Scientist: The target is a glutaredoxin domain-containing protein from Aquificaceae: MKFLLVTQEVCPRCDRAKKLLREVQREVPFEWEEVDMYEMLDTFTYLGIATTPVLLLEDEDEDYTEEHILFMGELPRKWRLKEIIESYIEKYAEPEREAV

The starting binder is an antibody Fv, numbered sequentially along each chain: VH: QVQLQQSGAELVKPGASVKLSCKASGYRYSFIYINWVRQRPEQGLEWIGWIDLNNGDTQYNEKFKGKATLTTDTSSSTAYMQLSRLTSEDSAVYFCARSLGFTHLRYWGQGTLVTVSA VL: DIVMTQSPATLSVTPGDRVSLSCRASQSIDKDLHWYQQKSHESPRLLIKYASTLESGIPSRFSGSGSGSDFTLSINSVEPEDVGVYYCQNSFDVLLTFGAGTKLELK

Structure prediction before any mutation:
Amino acid sequence: MKFLLVTQEVCPRCDRAKKLLREVQREVPFEWEEVDMYEMLDTFTYLGIATTPVLLLEDEDEDYTEEHILFMGELPRKWRLKEIIESYIEKYAEPEREAV
Amino acid sequence: QVQLQQSGAELVKPGASVKLSCKASGYRYSFIYINWVRQRPEQGLEWIGWIDLNNGDTQYNEKFKGKATLTTDTSSSTAYMQLSRLTSEDSAVYFCARSLGFTHLRYWGQGTLVTVSA
Amino acid sequence: DIVMTQSPATLSVTPGDRVSLSCRASQSIDKDLHWYQQKSHESPRLLIKYASTLESGIPSRFSGSGSGSDFTLSINSVEPEDVGVYYCQNSFDVLLTFGAGTKLELK
Repeated sequence: MKFLLVTQEVCPRCDRAKKLLREVQREVPFEWEEVDMYEMLDTFTYLGIATTPVLLLEDEDEDYTEEHILFMGELPRKWRLKEIIESYIEKYAEPEREAV
Repeated sequence: QVQLQQSGAELVKPGASVKLSCKASGYRYSFIYINWVRQRPEQGLEWIGWIDLNNGDTQYNEKFKGKATLTTDTSSSTAYMQLSRLTSEDSAVYFCARSLGFTHLRYWGQGTLVTVSA
Repeated sequence: DIVMTQSPATLSVTPGDRVSLSCRASQSIDKDLHWYQQKSHESPRLLIKYASTLESGIPSRFSGSGSGSDFTLSINSVEPEDVGVYYCQNSFDVLLTFGAGTKLELK
């Protein structure tokens, strides 16, 4: 399970987002990588996204929906970002076997 | 649903050591922190430290360095806490609890009573 | 280290009372503050995470507020089953600390 931060060059919000994700990663273990917006143009067009940064849950099949979007634009403060990331981990991690 | 099953009560003599266990089940992430919390009789909760169940990384409350040693057996999803050089002040209930990091403790074990008596 | 100070130490109430429990941090911890309930002979139970977010399955009579260094847990109509000790816990930075607890008891 990995998150994508979609960015563009000359983007102060993107720079702040990268710094914040590195800070949160010290406290909540998750994986993320930066992706240039131009690599995601079809996805942005399909979802109607017109801003950066965007924090996405990575989809292996690239079948992105609104539910993959954690946040668009300025990321929230550290406590809220921790809470959002935790909620996505809990919702989209592999199902628990004992729940059958 | 995450479940934490702790080992049974211990009655030990001063100067001895004891090794408590906490077996985790029902989790689906590769990163689970098992936290250990002490509660002495009629006292509050004291965080001892945590261990990453999958890679064995640890963080300790400075107060408990040298008293507690945290280890893990990844193949059985079990965390261990060894308490050394026991005194009557170590008599307490010891809980394990799960977190995803330095966050809230959502799932708790049932606690293990340790009684140190001459 | 961040010191968590809870007050009062003991609160005696009548069922139906509105009560508030205080937790103060020795420095700003933003909203990295969580509340637990511990009933006699039980493990602690998470009630509120991140100062104000109610944990799933917790009755709506519980609520949390605050940010920075001053936090409040409120019970808008106490029930007999709410008897127990309430702890706050900070998760700011890489250390976890608990307050000393507030004991809630019936008159």

Where do they meet?

Colleague: All the structures and binding effects here come from calculation, not experiment. The site is largely helical and acidic. Target E27, E83, E86 and E90 lie alongside basic R77 and K82, while P29, W79 and I89 offer nonpolar surface. The light chain covers the region around target W79, and the heavy-chain loops reach from target E27 and P29 across to E90 and E96.

Scientist: What happens with heavy-chain F31Y and light-chain D93A?

Colleague: The pair is computed to be neutral, so the starting design remains the baseline. In CDR-H1, tyrosine rests against target P29 as phenylalanine does, but loses I89. In CDR-L3, alanine removes a negative charge near target E27. That should ease repulsion, yet no net benefit appears.

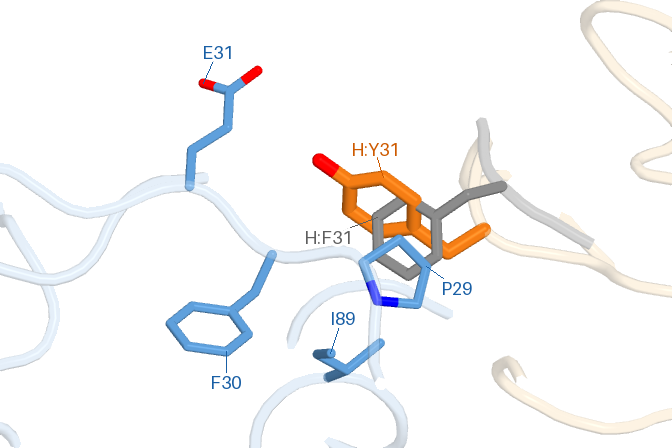
Heavy-chain F31Y beside target P29, F30, E31 and I89, with the old side chain gray, the new one orange and the target's residues blue. Dashes in these pictures mark polar contacts in a single prediction; a bond that most other predictions lack is treated as absent in the text.

Scientist: And light-chain D30Y with D93K?

Colleague: That is a predicted loss, with no reliable placement of the binder. In the baseline, light-chain D30 of CDR-L1 forms a salt bridge with target R77 and lies against W79. Losing that charge may outweigh any attraction between the new lysine and target E27.

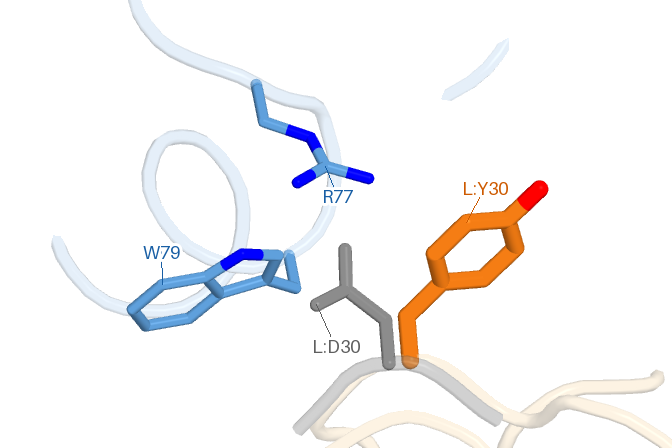
Light-chain D30Y with target R77 and W79.

Scientist: How about heavy-chain G26Y and light-chain D32F?

Colleague: They are computed to be unfavorable, and the binding geometry becomes uncertain. The glycine has no stable target contact to lose. Light-chain D32 sits near the like-charged target E27 but also pairs with K82, so phenylalanine plausibly sacrifices a useful salt bridge.

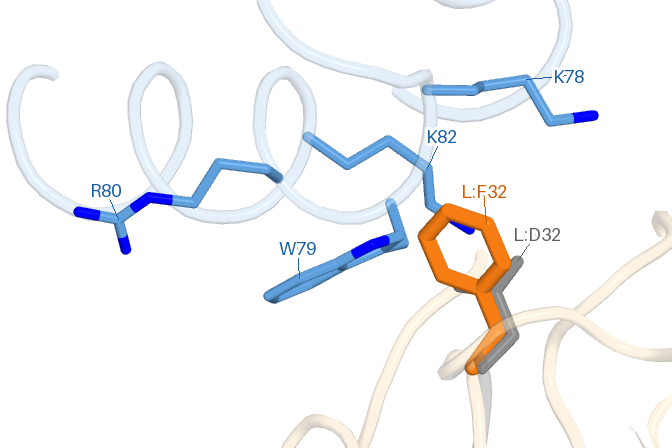
Light-chain D32F, overlaid on the baseline pose, with target K78, W79, R80 and K82.

Scientist: What do heavy-chain Y29P, L100Y and R106K do together?

Colleague: They give a predicted loss, without a dependable model of the complex. In the baseline, heavy-chain Y29 grazes target A93, while in CDR-H3 the leucine rests on target E86 and the arginine pairs with E90. Proline restricts the backbone, tyrosine adds bulk and lysine shortens the charge's reach. Any of these could be responsible.

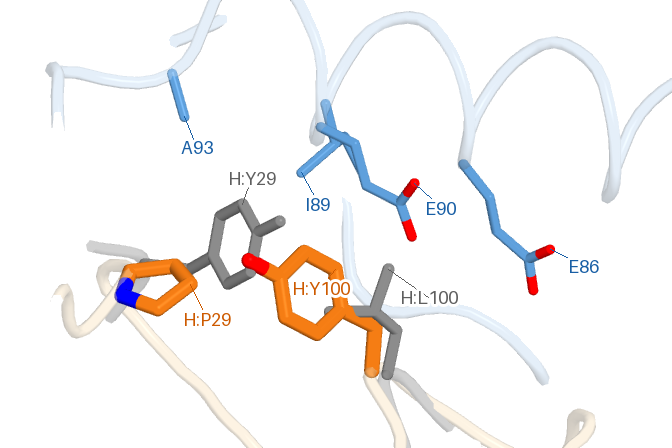
Heavy-chain L100Y and Y29P, overlaid on the baseline pose, with target E86, I89, E90 and A93.

Scientist: Suppose heavy-chain Y29G comes with light-chain D32L?

Colleague: This variant is computed to be unfavorable, and its contacts cannot be assigned with confidence. Leucine, like phenylalanine, has no charge to offer target K82. Glycine also removes the ring near target A93 and may loosen CDR-H1.

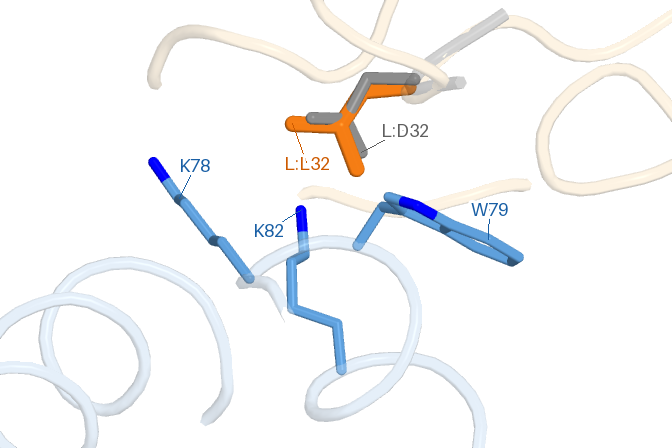
Light-chain D32L with target K78, W79 and K82.

Scientist: What about heavy-chain G26A and light-chain Y50H?

Colleague: The result is a predicted loss, with the binder's position unresolved. Light-chain Y50, in CDR-L2, normally nestles against target W79, K82, E83 and E86 and hydrogen-bonds to E86. The smaller histidine probably cannot do all that, though replacing the glycine could also strain its loop.

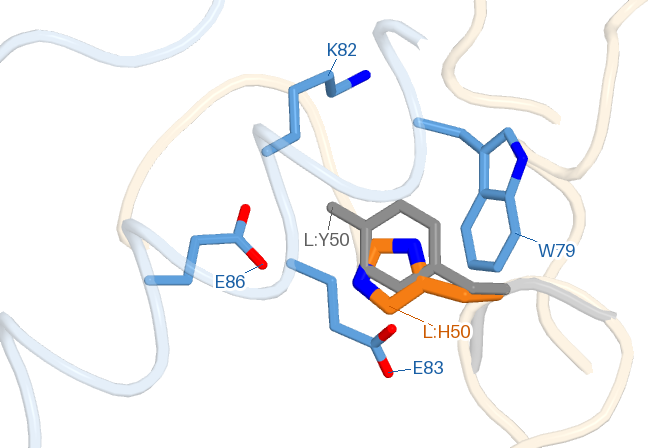
Light-chain Y50H, overlaid on the baseline pose, with target W79, K82, E83 and E86.

Scientist: How do heavy-chain Y29E and L100E fare?

Colleague: They are computed to be unfavorable and leave the pose in doubt. The tyrosine near target A93 and the leucine against target E86 both become acids. Repulsion from this glutamate-rich helix is a reasonable explanation, as is the loss of nonpolar surface.

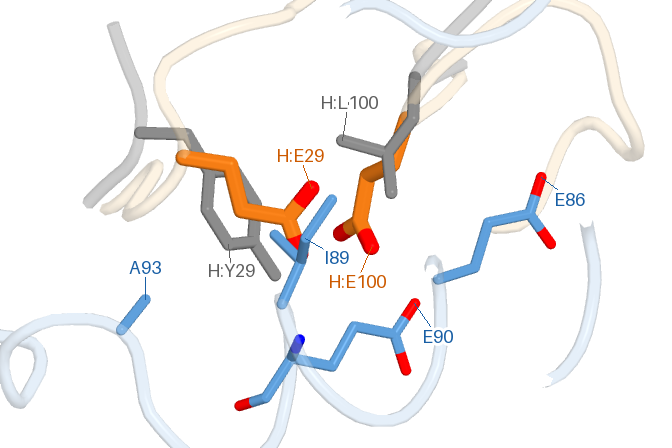
Heavy-chain L100E and Y29E, overlaid on the baseline pose, with target E86, I89, E90 and A93.

Scientist: And heavy-chain Y27A with light-chain Y50M?

Colleague: That is a predicted loss, and no trustworthy arrangement emerges. Methionine lacks both the aromatic ring and the hydroxyl that can bond to target E86. Heavy-chain Y27 has no persistent contact in this baseline, so suspicion falls on the light-chain substitution, although it is not isolated.

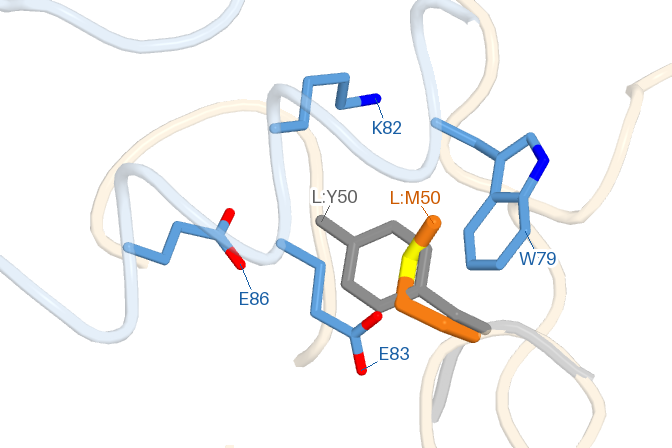
Light-chain Y50M, overlaid on the baseline pose, with target W79, K82, E83 and E86.

Scientist: What comes of heavy-chain H104I and light-chain D32E?

Colleague: They bring a predicted gain, and both enter the baseline. Glutamate keeps the salt bridge to target K82 and adds packing against W79 and K82, though it remains near E27. Heavy-chain F102 also gains a backbone hydrogen bond to target K82. Isoleucine only brushes target E86, as histidine does. The acid's extra methylene may give a better fit, but the two effects cannot be separated.

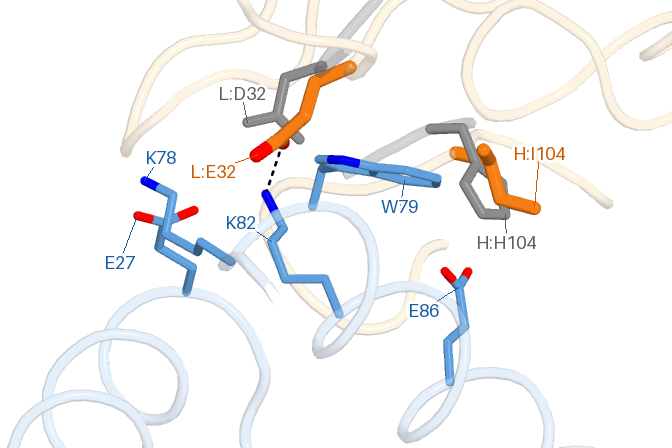
Light-chain D32E and heavy-chain H104I with target E27, K78, W79, K82 and E86.

Scientist: What if heavy-chain F31Y is paired with light-chain K49R?

Colleague: This is computed to be favorable and becomes the baseline. The framework lysine has no lasting contact, whereas arginine forms a salt bridge with target E83. The new tyrosine stays against target P29. Elsewhere, heavy-chain Y29 meets target M1 and hydrogen-bonds to the P29 backbone, heavy-chain R106 adds packing with target E90, and heavy-chain L100 leaves target E86. Since F31Y also appears in the neutral variant, arginine's longer reach is the likelier cause, though the backgrounds differ.

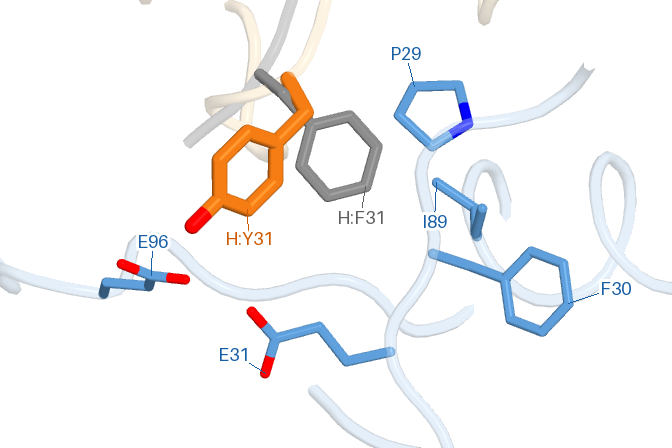
Heavy-chain F31Y with target P29, F30, E31, I89 and E96.

Scientist: How about heavy-chain T103A and light-chain S91G?

Colleague: The predicted loss is large, and the binder shifts. Alanine gives up threonine's hydrogen bond and packing with target E86. Glycine only skims target E27 and K82, losing the serine's backbone hydrogen bond to K82. Heavy-chain L100 regains target E86, but heavy-chain Y29 and F102 each lose a hydrogen bond, and heavy-chain R98 loses its salt bridge with target E90. These small polar residues may help hold the loops in register.

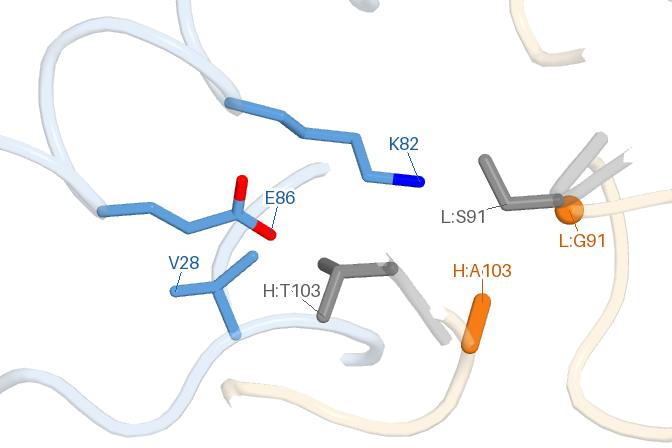
Heavy-chain T103A and light-chain S91G with target V28, K82 and E86.

Scientist: And heavy-chain Y33I with light-chain D93G?

Colleague: Together they are computed to be unfavorable. Isoleucine loses the tyrosine's contact with target P29, while glycine sheds the charge near target E27 and scarcely reaches E27 and K78. Packing elsewhere on target M1 and E90 goes, although heavy-chain L100 returns to target E86. Again, removing this aspartate brings no net benefit, but its partner substitution could mask one.

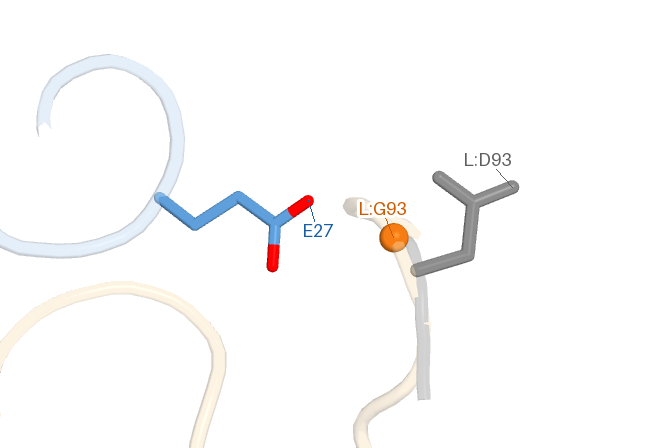
Light-chain D93G with target E27.

Scientist: What happens with heavy-chain R28N and F102W plus light-chain V94A?

Colleague: There is a large predicted gain, and all three join the baseline. Asparagine only grazes target A93, E94 and E96, where arginine lies against A93 and E94. Tryptophan preserves phenylalanine's packing with target E27 and its backbone hydrogen bonds to E27 and K82. Neither valine nor alanine makes a steady contact. Heavy-chain L100 and I104 now press against target E86, which loses its hydrogen bond from heavy-chain T103 and its packing with light-chain Y50. The larger ring may reseat CDR-H3, but the contacts do not explain the size of the gain.

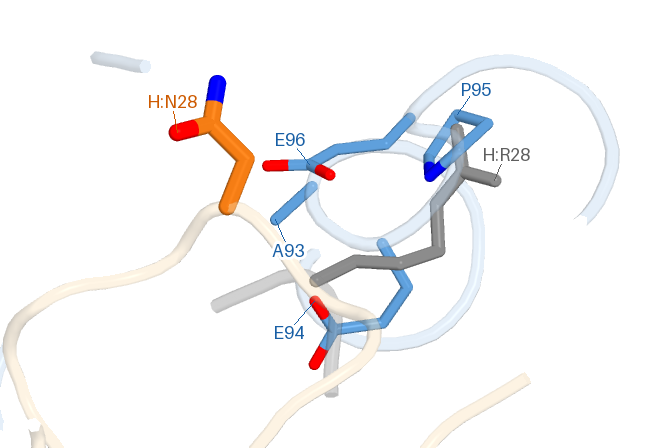
Heavy-chain R28N with target A93, E94, P95 and E96.

Scientist: What about heavy-chain Y29I and Y31H?

Colleague: That variant is computed to be unfavorable. Heavy-chain Y29 now spans target M1, I89 and A93 and bonds to the P29 backbone, whereas isoleucine retains only A93. Histidine keeps target P29 but loses tyrosine's packing and hydrogen bond with target E31. Some contacts return elsewhere, at target P29 and E86, but apparently cannot replace two rings that both pack and hydrogen-bond.

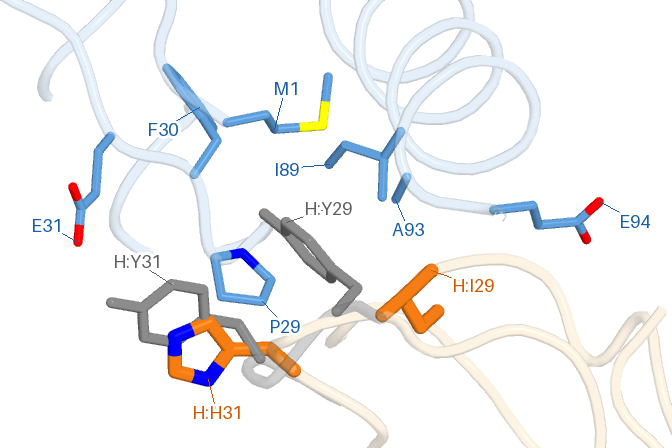
Heavy-chain Y29I and Y31H with target M1, P29, F30, E31, I89, A93 and E94.

Scientist: Suppose heavy-chain Y31K comes with light-chain R49H?

Colleague: A large predicted loss follows. Lysine stays against target P29 and trades tyrosine's packing and hydrogen bond with target E31 for a salt bridge. Histidine touches target E83 but loses arginine's salt bridge, and heavy-chain R106 loses packing with target E90. Salt bridges seem not to be interchangeable: one on a flexible lysine may not repay the loss of a ring and an established pair.

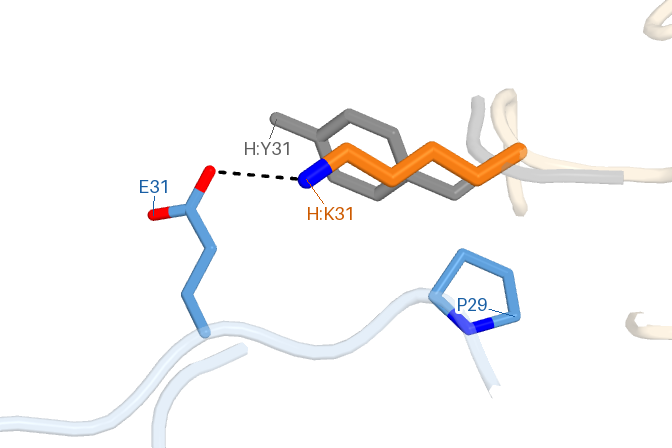
Heavy-chain Y31K with target P29 and E31.

Scientist: How do heavy-chain Y27H and N28F fare with light-chain D30F?

Colleague: They are computed to be strongly unfavorable. Histidine lies against target P95 where tyrosine meets E94, and the neighboring phenylalanine, like asparagine, makes only glancing contacts. Heavy-chain Y31 also loses packing with target E31. On the light chain, phenylalanine touches target R77 but forfeits the salt bridge and W79. This echoes light-chain D30Y and suggests the acid matters, though neither variant isolates it.

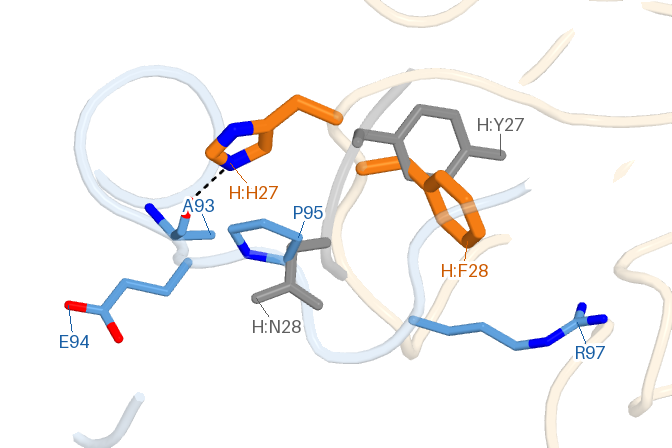
Heavy-chain N28F and Y27H, with the baseline overlaid on the variant's pose, beside target A93, E94, P95 and R97.

Scientist: And heavy-chain Y27R and R98Q with light-chain F92Y?

Colleague: The outcome is a large predicted loss. The new arginine exchanges packing on target E94 for a salt bridge with E96, while glutamine abandons the bridge to target E90. The light-chain tyrosine loses a faint contact with target E27. Heavy-chain Y29 and Y31 also lose their hydrogen bonds, and the former leaves target I89, so CDR-H1 may be disturbed as well.

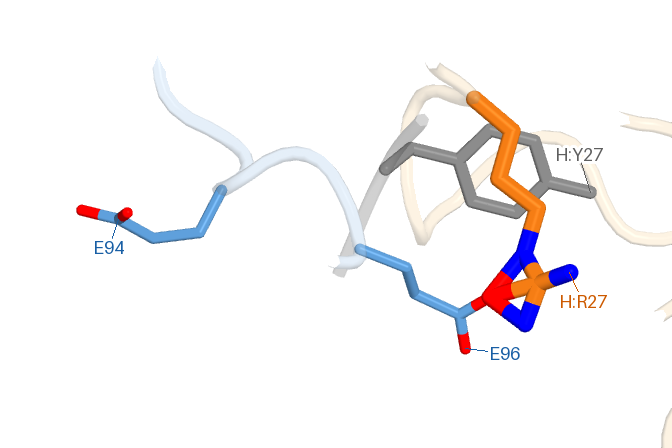
Heavy-chain Y27R with target E94 and E96.

Scientist: Which design is best overall?

Colleague: It carries heavy-chain R28N, F31Y, F102W and H104I with light-chain D32E, K49R and V94A. It shows a large predicted gain over the start, with a confidently modelled interface. Its sequence is: VH: QVQLQQSGAELVKPGASVKLSCKASGYNYSYIYINWVRQRPEQGLEWIGWIDLNNGDTQYNEKFKGKATLTTDTSSSTAYMQLSRLTSEDSAVYFCARSLGWTILRYWGQGTLVTVSA VL: DIVMTQSPATLSVTPGDRVSLSCRASQSIDKELHWYQQKSHESPRLLIRYASTLESGIPSRFSGSGSGSDFTLSINSVEPEDVGVYYCQNSFDALLTFGAGTKLELK

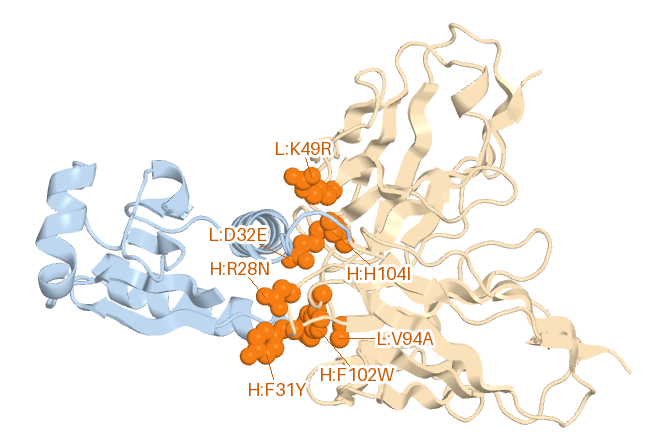
The final complex, with the target pale blue, the binder pale orange and the side chains that differ from the start as orange spheres.

Scientist: So what does this target want from a binder?

Colleague: The predictions favor matching charges locally. Light-chain D30 and E32 supply acids for target R77 and K82, light-chain R49 pairs with target E83, and heavy-chain R98 and R106 pair with target E90.

They also favor tyrosines that both pack and hydrogen-bond: light-chain Y50 by target W79, E83 and E86, and heavy-chain Y29 and Y31 around target P29. In CDR-H3, heavy-chain W102 offers a large ring to target E27 and backbone hydrogen bonds to E27 and K82, while uncharged heavy-chain L100, T103 and I104 cover target E86. Light-chain S91 adds another backbone bond to target K82.

The predictions argue against removing those charges, shrinking those tyrosines, trimming the threonine and serine together, or placing acids against the acidic helix. Because every variant combines substitutions, each single-position preference remains an inference.